Biochemist: This site on a Deinococcus PqqD family protein mixes greasy and charged side chains across strands and a helical face. How does a nanobody cover the former without burying the latter unpaired?

The target is: MNQKYEVNPDVLVTDLDDELALLDPHTSRMYTLNAVGRAIWQALRVGGKREDQLVQVVTQEFDVAASQAQADIRTLLGDLDREGLVRRV

The starting nanobody is: QVQLVETGGGLVQPGGSLRLSCAASGFPIGDKNMGWARQVPGKGLEWVSYIETDDTISYQDSVKGRFTISRDNAKSTVYLQMNSLKPEDTAVYYCATVIVRRRGMYIFDSWGQGTQVTVSS

In silico complex, binder last:
């Protein structure tokens, strides 16, 4: 079962060098993502991605073990989904 | 109901200082993480600083060493002391409540109306 995630197109994005600010115009909440979270969001903006594809993005760009990247990605995707910033597809 | 009112903005020359205040009502400010964000012309909304309930403080790199966040729980007020101001600090500054999530995600949740800071010769 290959669950994919895609960004919510209503989210407004501000680039802050190595971070990212996301604004949900429906709730007026602003979310900050660090460098790893920014890389994940940018990969998802290109098109829907599975967790294993995002692990590849993170491990290619950052010095982090694949198992740690997978755990972090799973947690972040869960939080983003809970906030309505991404959708399961 | 959370209500936040920012004051203290204005026009200042480069190198100058301003102190922003955020008067909070409807909640004990010691129970919430508090922060400042700014709407920069042409760039969008970005975080500036936040102070957690345990007084852990964080600053955006571009303001580190120049800005100081503080709060006075008895006065229900959050402050942002801004020193060595630069033209790029020009923005509308907003006070907000902040929710901390795992893996470095922060949520700026409730906002005031903002106060304009303009740094110009």
């Amino acid at each position: 079962m290959n669950q994919k995630y895609e960004v919510n197109p209503d989210v407004l994005v501000t680039d802050l060098d190595d971070e990212l600010a996301l604004l949900d115009p429906h709730t007026s909440r602003m979310y900050t993502l660090n460098a790893v979270g920014r890389a994940i969001w940018q990969a998802l903006r290109v098109g829907g991605k599975r967790e294993d594809q995002l692990v590849q993005v993170v491990t290619q760009e950052f010095d982090v073990a694949a198992s740690q990247a997978q755990a972090d990605i799973r947690t972040l995707l869960g939080d983003l989904d809970r906030e309505g910033l991404v959708r399961r597809v | 109901q959370v209500q936040l009112v920012e004051t203290g903005g204005g026009l200042v020359q480069p190198g100058g200082s301003l102190r922003l205040s955020c008067a909070a009502s409807g909640f004990p400010i010691g129970d919430k993480n508090m922060g400042w964000a700014r709407q920069v012309p042409g760039k969008g909304l970005e975080w500036v600083s936040y102070i957690e309930t345990d007084d852990t403080i964080s600053y955006q790199d571009s303001v580190k060493g120049r800005f100081t966040i503080s709060r006075d729980n008895a006065k229900s007020t959050v402050y942002l002391q801004m020193n060595s101001l630069k033209p790029e600090d020009t923005a509308v500054y907003y006070c907000a409540t902040v929710i901390v999530r795992r893996r470095g995600m922060y949520i700026f949740d409730s906002w005031g109306q903002g106060t304009q800071v303009t740094v110009s010769s």

Structural biologist: The structures and binding outcomes here are all computer predictions, with nothing measured. Numbering runs sequentially along each chain, without an antibody scheme, and every replacement is in the binder.

Biochemist: What's p.Arg101Ala, in the CDR3 loop, likely to do to binding?

Structural biologist: Arg101 forms a salt bridge with target Glu83, and removing it likely enhances binding. Ala101 makes no lasting contact, but binder Lys43 now meets target Thr14, and binder Met105 meets target Tyr31. Perhaps the smaller residue lets the loop settle. This becomes the baseline, the best design so far, on which each step builds.

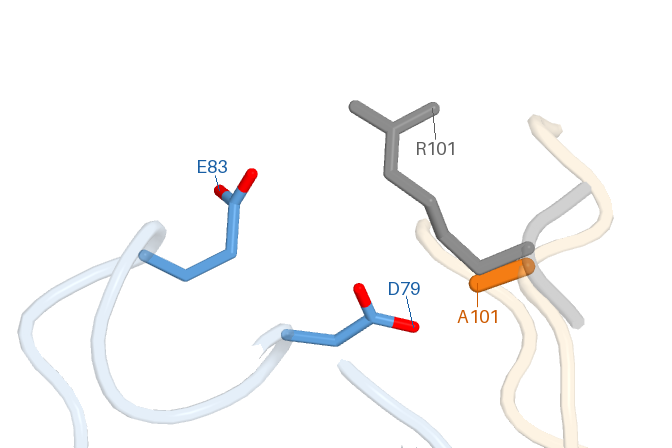
The p.Arg101Ala site near target Asp79 and Glu83, with the old side chain gray, the new one orange and target residues blue. Throughout, dashed lines are the polar contacts of just the one model drawn; the text follows the consensus of the predictions, so the two can differ.

Biochemist: Is p.Arg103Ile + p.Ile107Val predicted to be the better binder?

Structural biologist: In CDR3, Arg103 pairs with target Asp72 and touches Thr75, while Ile107 rests against target Arg29 and Tyr31. No, it is predicted far worse. No reliable binding arrangement emerges, so neither replacement can be singled out.

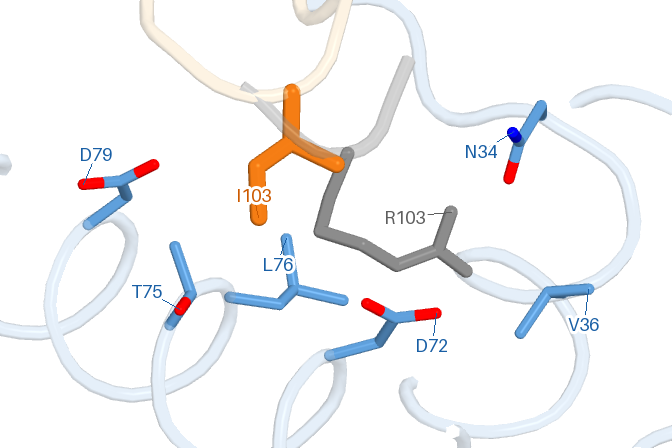
The p.Arg103Ile site near target Asp72, Thr75 and Asp79.

Biochemist: Following p.Ile99Val + p.Tyr106Phe, how does binding compare with the baseline?

Structural biologist: Also in CDR3, Ile99 grazes target Arg29, and the Tyr106 backbone hydrogen-bonds to target Thr32. Predicted binding is far worse. Val99 loses its faint contact and Phe106 keeps the bonds, which hardly explains so large a drop.

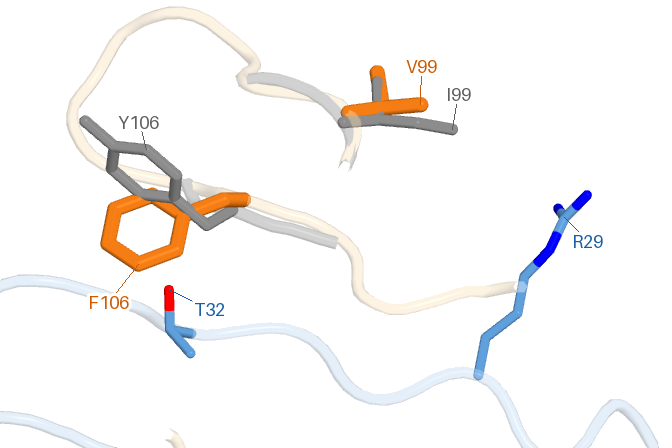
The p.Ile99Val + p.Tyr106Phe sites with target Arg29 and Thr32.

Biochemist: What's p.Arg102Pro likely to do?

Structural biologist: This CDR3 arginine leans on target Thr75, and replacing it likely diminishes binding. Proline keeps that contact, but binder Lys43 leaves target Thr14. Its rigid ring may not suit the loop's present arrangement.

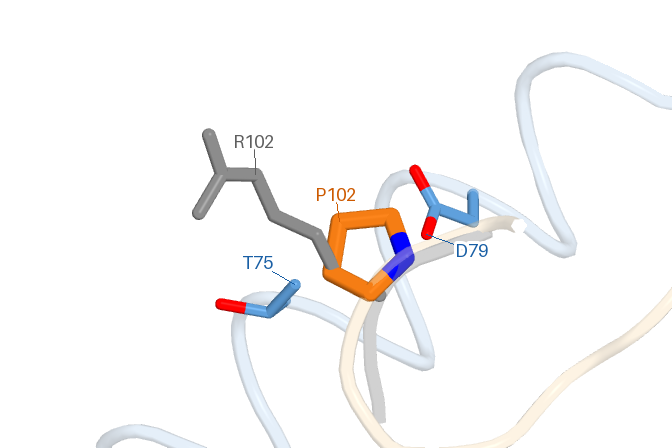
The p.Arg102Pro site with target Thr75 and Asp79.

Biochemist: Is p.Ile99Phe + p.Asp109Asn predicted to bind better?

Structural biologist: Ile99 skims target Arg29, with which CDR3 Asp109 forms a salt bridge. No, the prediction is far worse. Phe99 finds no stable contact, Asn109 only brushes that arginine, and binder Lys43 disengages. Losing the charge pair is a plausible cause, though it isn't isolated.

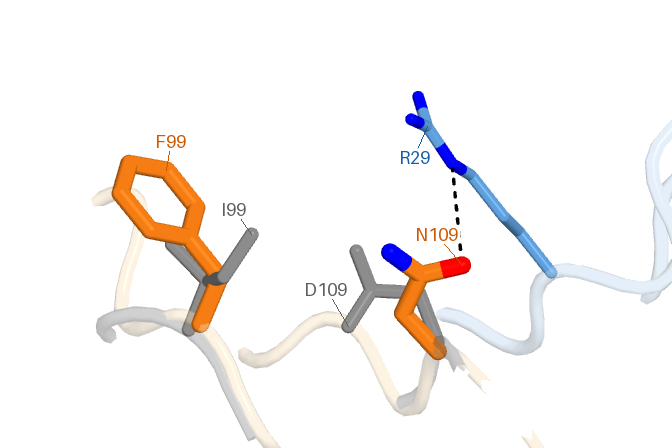
The p.Ile99Phe + p.Asp109Asn sites with target Arg29.

Biochemist: After p.Tyr106Leu, how does the binder compare?

Structural biologist: Tyr106 holds target Thr32 through its backbone. The variant is predicted to bind comparably, so the baseline stays. Leu106 retains the bonds and nestles against that threonine, while binder Arg103 gains a backbone bond to target Asn34 and binder Lys43 loses its contact. The backbone pairing apparently needs no aromatic ring.

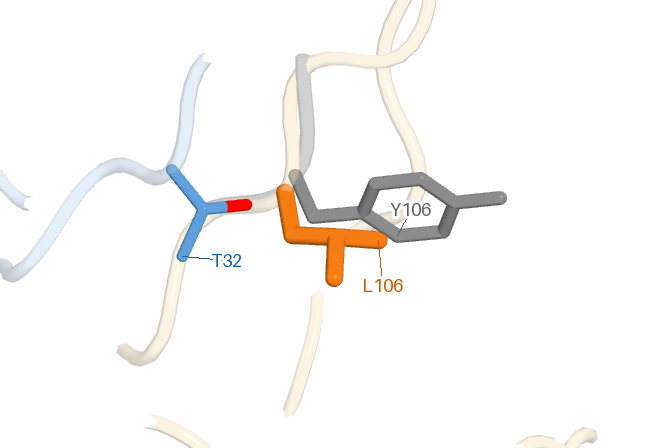
The p.Tyr106Leu site with target Thr32.

Biochemist: What's the likely effect of p.Met105Val + p.Phe108Ser?

Structural biologist: In CDR3, Met105 lies against target Tyr31 and Leu33. Phe108 pairs backbones with target Met30 and covers both it and Thr32. Binding likely falls sharply. No dependable complex is predicted, possibly because the shorter side chains offer too little nonpolar surface.

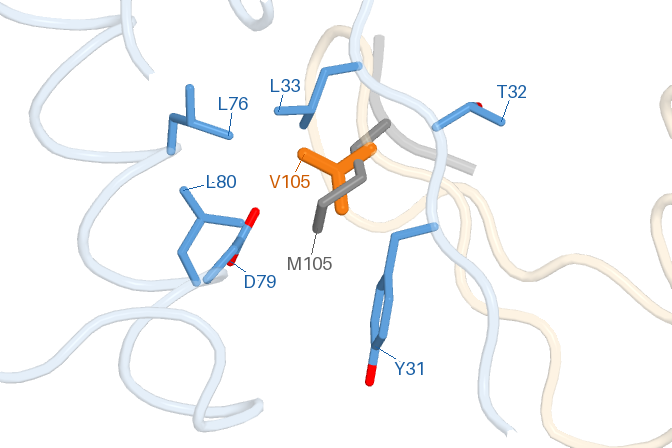
The p.Met105Val site near target Tyr31, Leu33 and Leu80.

Biochemist: Is p.Pro28Ile predicted to be an improvement?

Structural biologist: Pro28, in CDR1, has no regular contact with the target. No, predicted binding is comparable, and the baseline stands. Isoleucine doesn't engage either, which probably explains it.

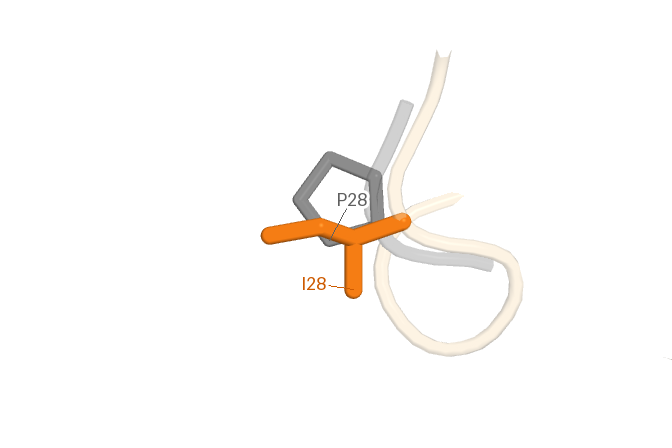
The p.Pro28Ile site, with no target residue near enough to draw.

Biochemist: Following p.Gly104Thr + p.Asp109Trp, how does binding compare?

Structural biologist: CDR3 Gly104 lightly touches target Thr32 and Asn34, and Asp109 pairs with target Arg29. Modelled binding is far worse, with no trustworthy placement of the binder. Threonine may restrict the loop and tryptophan cannot form the salt bridge, so either could contribute.

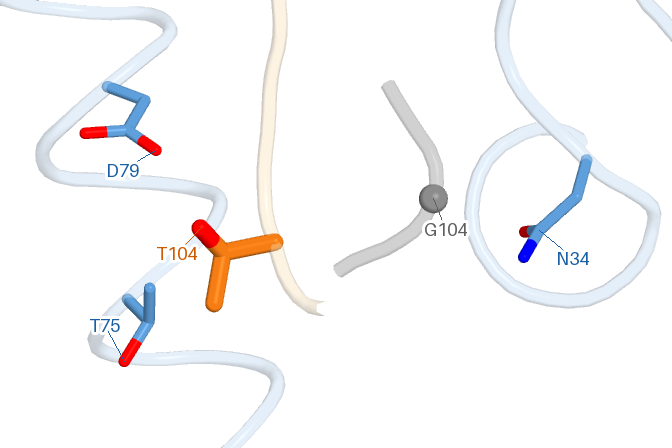
The p.Gly104Thr site, laid onto the earlier design's pose, near target Asn34, Thr75 and Asp79.

Biochemist: What's p.Ala101Thr + p.Tyr106Leu likely to do?

Structural biologist: Ala101 has no steady partner, and Tyr106 bonds to target Thr32. The pair likely diminishes binding greatly. Leu106 keeps those bonds and Thr101 grazes target Asp79, but binder Arg102 and Lys43 lose target Thr75 and Thr14, respectively. Leucine alone is neutral, so threonine's branching near the backbone is the suspect, at least in this combination.

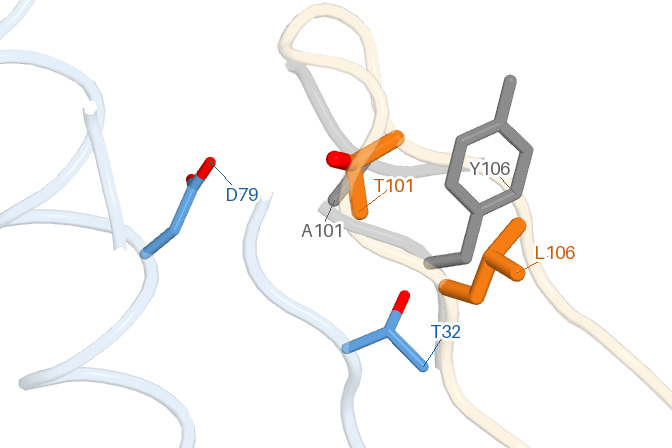
The p.Ala101Thr + p.Tyr106Leu sites with target Thr32 and Asp79.

Biochemist: Is p.Gly104Arg + p.Tyr106His predicted to bind better?

Structural biologist: Gly104 skims target Thr32 and Asn34, and Tyr106 bonds to that threonine. No, it is predicted far worse. Arg104 forms a salt bridge with target Asp72, while binder Arg103 loses its packing against target Asp72 and Thr75. His106 retains only the backbone-to-backbone bond. The neighbouring arginines may compete, though histidine could also matter.

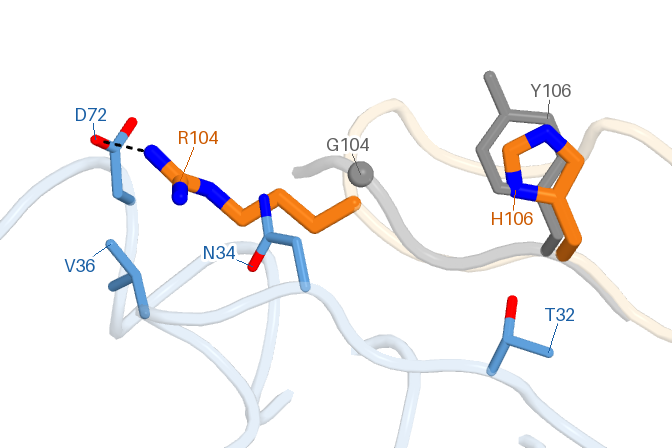
The p.Gly104Arg + p.Tyr106His sites near target Thr32, Asn34 and Asp72.

Biochemist: With p.Arg103Ser + p.Tyr106Leu, how does the binder compare?

Structural biologist: Arg103 reaches target Asp72 and Thr75, and Tyr106 pairs with target Thr32. The variant is predicted to bind better and becomes the baseline. Ser103 tucks against target Thr75 and Leu76, hydrogen-bonding to Asp79 through both backbone and hydroxyl. Binder Ala101 and the Arg102 backbone also engage that aspartate, Ile107 reaches target Glu83, and Leu106 keeps the backbone pairing. Binder Lys43 and Arg102 give up their earlier packing. Since leucine alone is neutral, serine probably drives the gain by seating the loop against the helix.

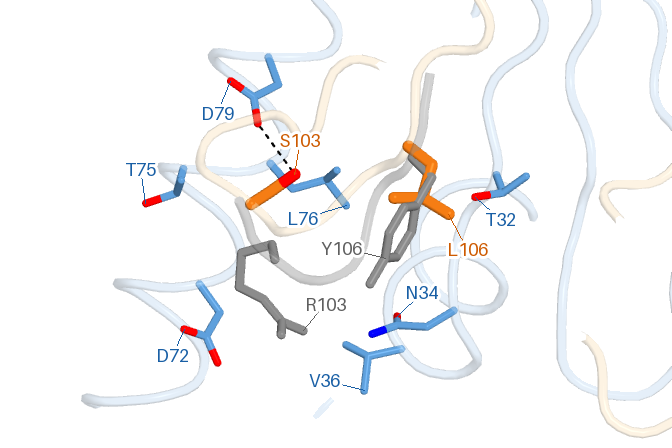
The p.Arg103Ser + p.Tyr106Leu sites near target Thr32, Thr75, Leu76 and Asp79.

Biochemist: What's p.Arg102Tyr + p.Ser103Tyr likely to do?

Structural biologist: Both old residues bond to target Asp79, with Arg102 near the like-charged target Arg82. Binding likely weakens greatly. The tyrosines touch target Thr75, and Tyr103 bonds to target Asn34 and Asp72, but the Asp79 bonds vanish and binder Met105 loses target Tyr31 and Leu80. The bulky rings may displace the loop.

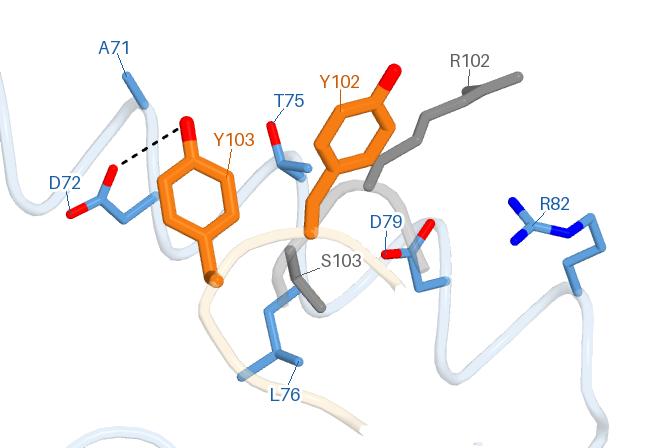
The p.Arg102Tyr + p.Ser103Tyr sites near target Asp72, Thr75, Asp79 and Arg82.

Biochemist: Is p.Ile57Thr + p.Arg102Pro predicted to be better?

Structural biologist: Ile57, in CDR2, has no persistent contact, and Arg102 offers its backbone to target Asp79. No, it is predicted comparable, and neither replacement is kept. Thr57 stays unengaged, Pro102 rests against the aspartate, and binder Leu45 leaves target Leu23. Packing may offset the lost hydrogen bond, so proline's earlier cost seems to depend on context.

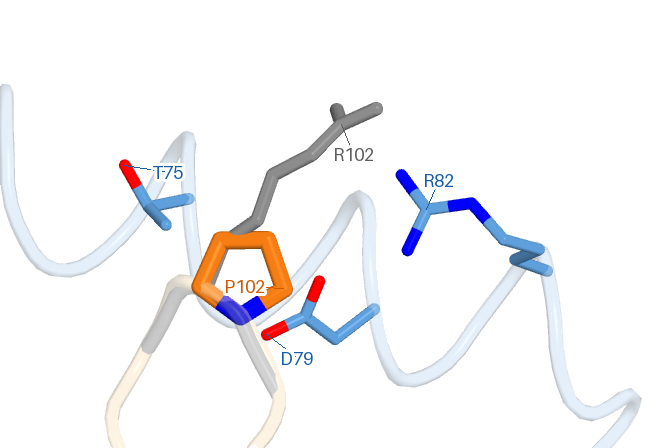
The p.Arg102Pro site with target Thr75, Asp79 and Arg82.

Biochemist: Following p.Ser58Gly + p.Asp109Glu, how does binding compare?

Structural biologist: Ser58, in CDR2, lacks a steady partner, while Asp109 pairs with target Arg29. Predicted binding is better, and both replacements enter the baseline. Glu109 keeps the salt bridge and also lies against that arginine. Binder Leu106 gains a further bond to target Thr32, though binder Leu45 loses target Leu23. Glutamate's reach may help, but Gly58, still out of contact, could act indirectly.

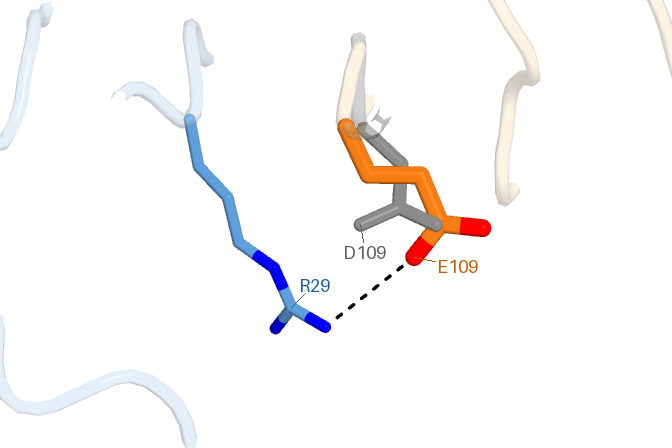
The p.Asp109Glu site with target Arg29.

Biochemist: What's p.Asp31Asn likely to do to binding?

Structural biologist: Asp31, in CDR1, makes no sustained contact. The replacement likely does nothing and isn't kept. Asparagine is equally unengaged, so this charge seems unimportant.

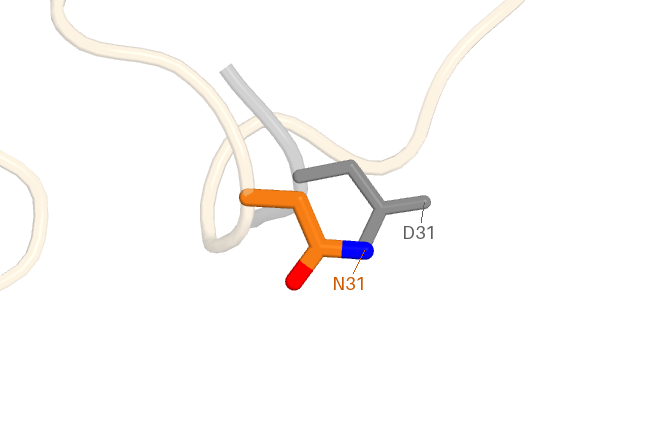
The p.Asp31Asn site, with no target residue near enough to draw.

Biochemist: Is p.Ser103Gly predicted to be the better binder?

Structural biologist: Ser103 sits against target Thr75 and Leu76 and bonds to Asp79. No, it is predicted worse. Glycine only brushes target Thr75 and Asp79, and binder Ala101 and Arg102 release the aspartate too. Serine's hydroxyl may help organize this whole stretch.

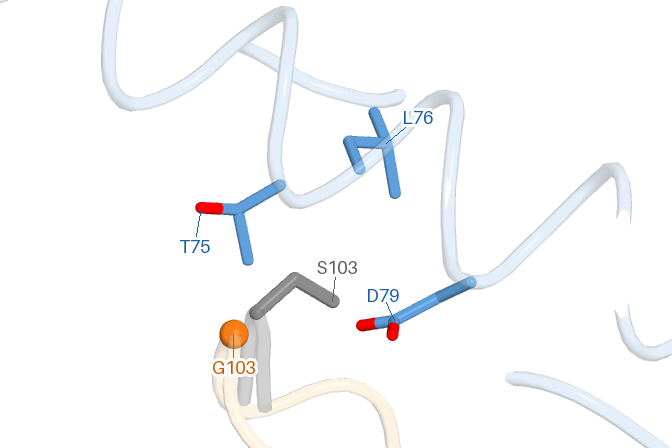
The p.Ser103Gly site with target Thr75, Leu76 and Asp79.

Biochemist: Which design comes out best overall?

Structural biologist: The one carrying p.Ser58Gly + p.Arg101Ala + p.Arg103Ser + p.Tyr106Leu + p.Asp109Glu. It is predicted to bind far better than the start, with a confidently modelled interface.

Its sequence is: QVQLVETGGGLVQPGGSLRLSCAASGFPIGDKNMGWARQVPGKGLEWVSYIETDDTIGYQDSVKGRFTISRDNAKSTVYLQMNSLKPEDTAVYYCATVIVARSGMLIFESWGQGTQVTVSS

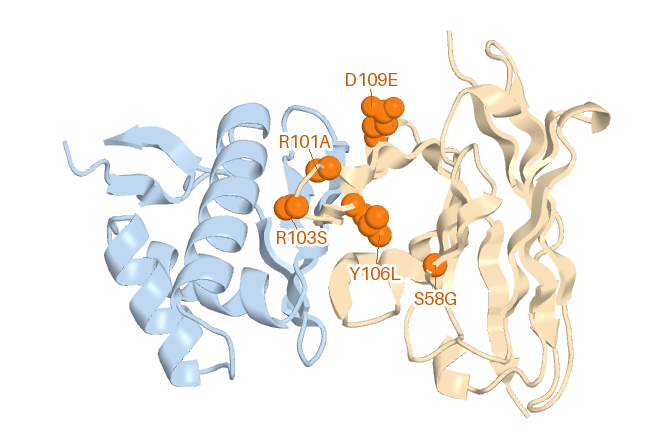
The whole final complex, with the target pale blue, the binder pale orange and side chains that differ from the start as orange spheres.

Biochemist: So what does this target want from a binder?

Structural biologist: The predictions favor a CDR3 that grips strand and helix together. Binder positions 106 and 108 pair backbones with target Thr32 and Met30, with leucine or tyrosine suiting 106. Binder Met105, Ile107 and Phe108 supply nonpolar cover. Along the helix, alanine at binder 101 and serine at 103 are favored, gathering with the 102 backbone around target Asp79. An acidic residue at binder 109 answers target Arg29.

The framework contributes too, though it is never varied: Leu45 and Trp111 cover target Met30, Glu46 meets target Leu16, and Trp47 bonds to target Glu19.

The predictions disfavor glycine at binder 103. They also disfavor variants that put bulky rings at 102 and 103, enlarge Gly104, shrink Met105 and Phe108, replace Ile99 or neutralize 109, although those warnings all rest on paired replacements.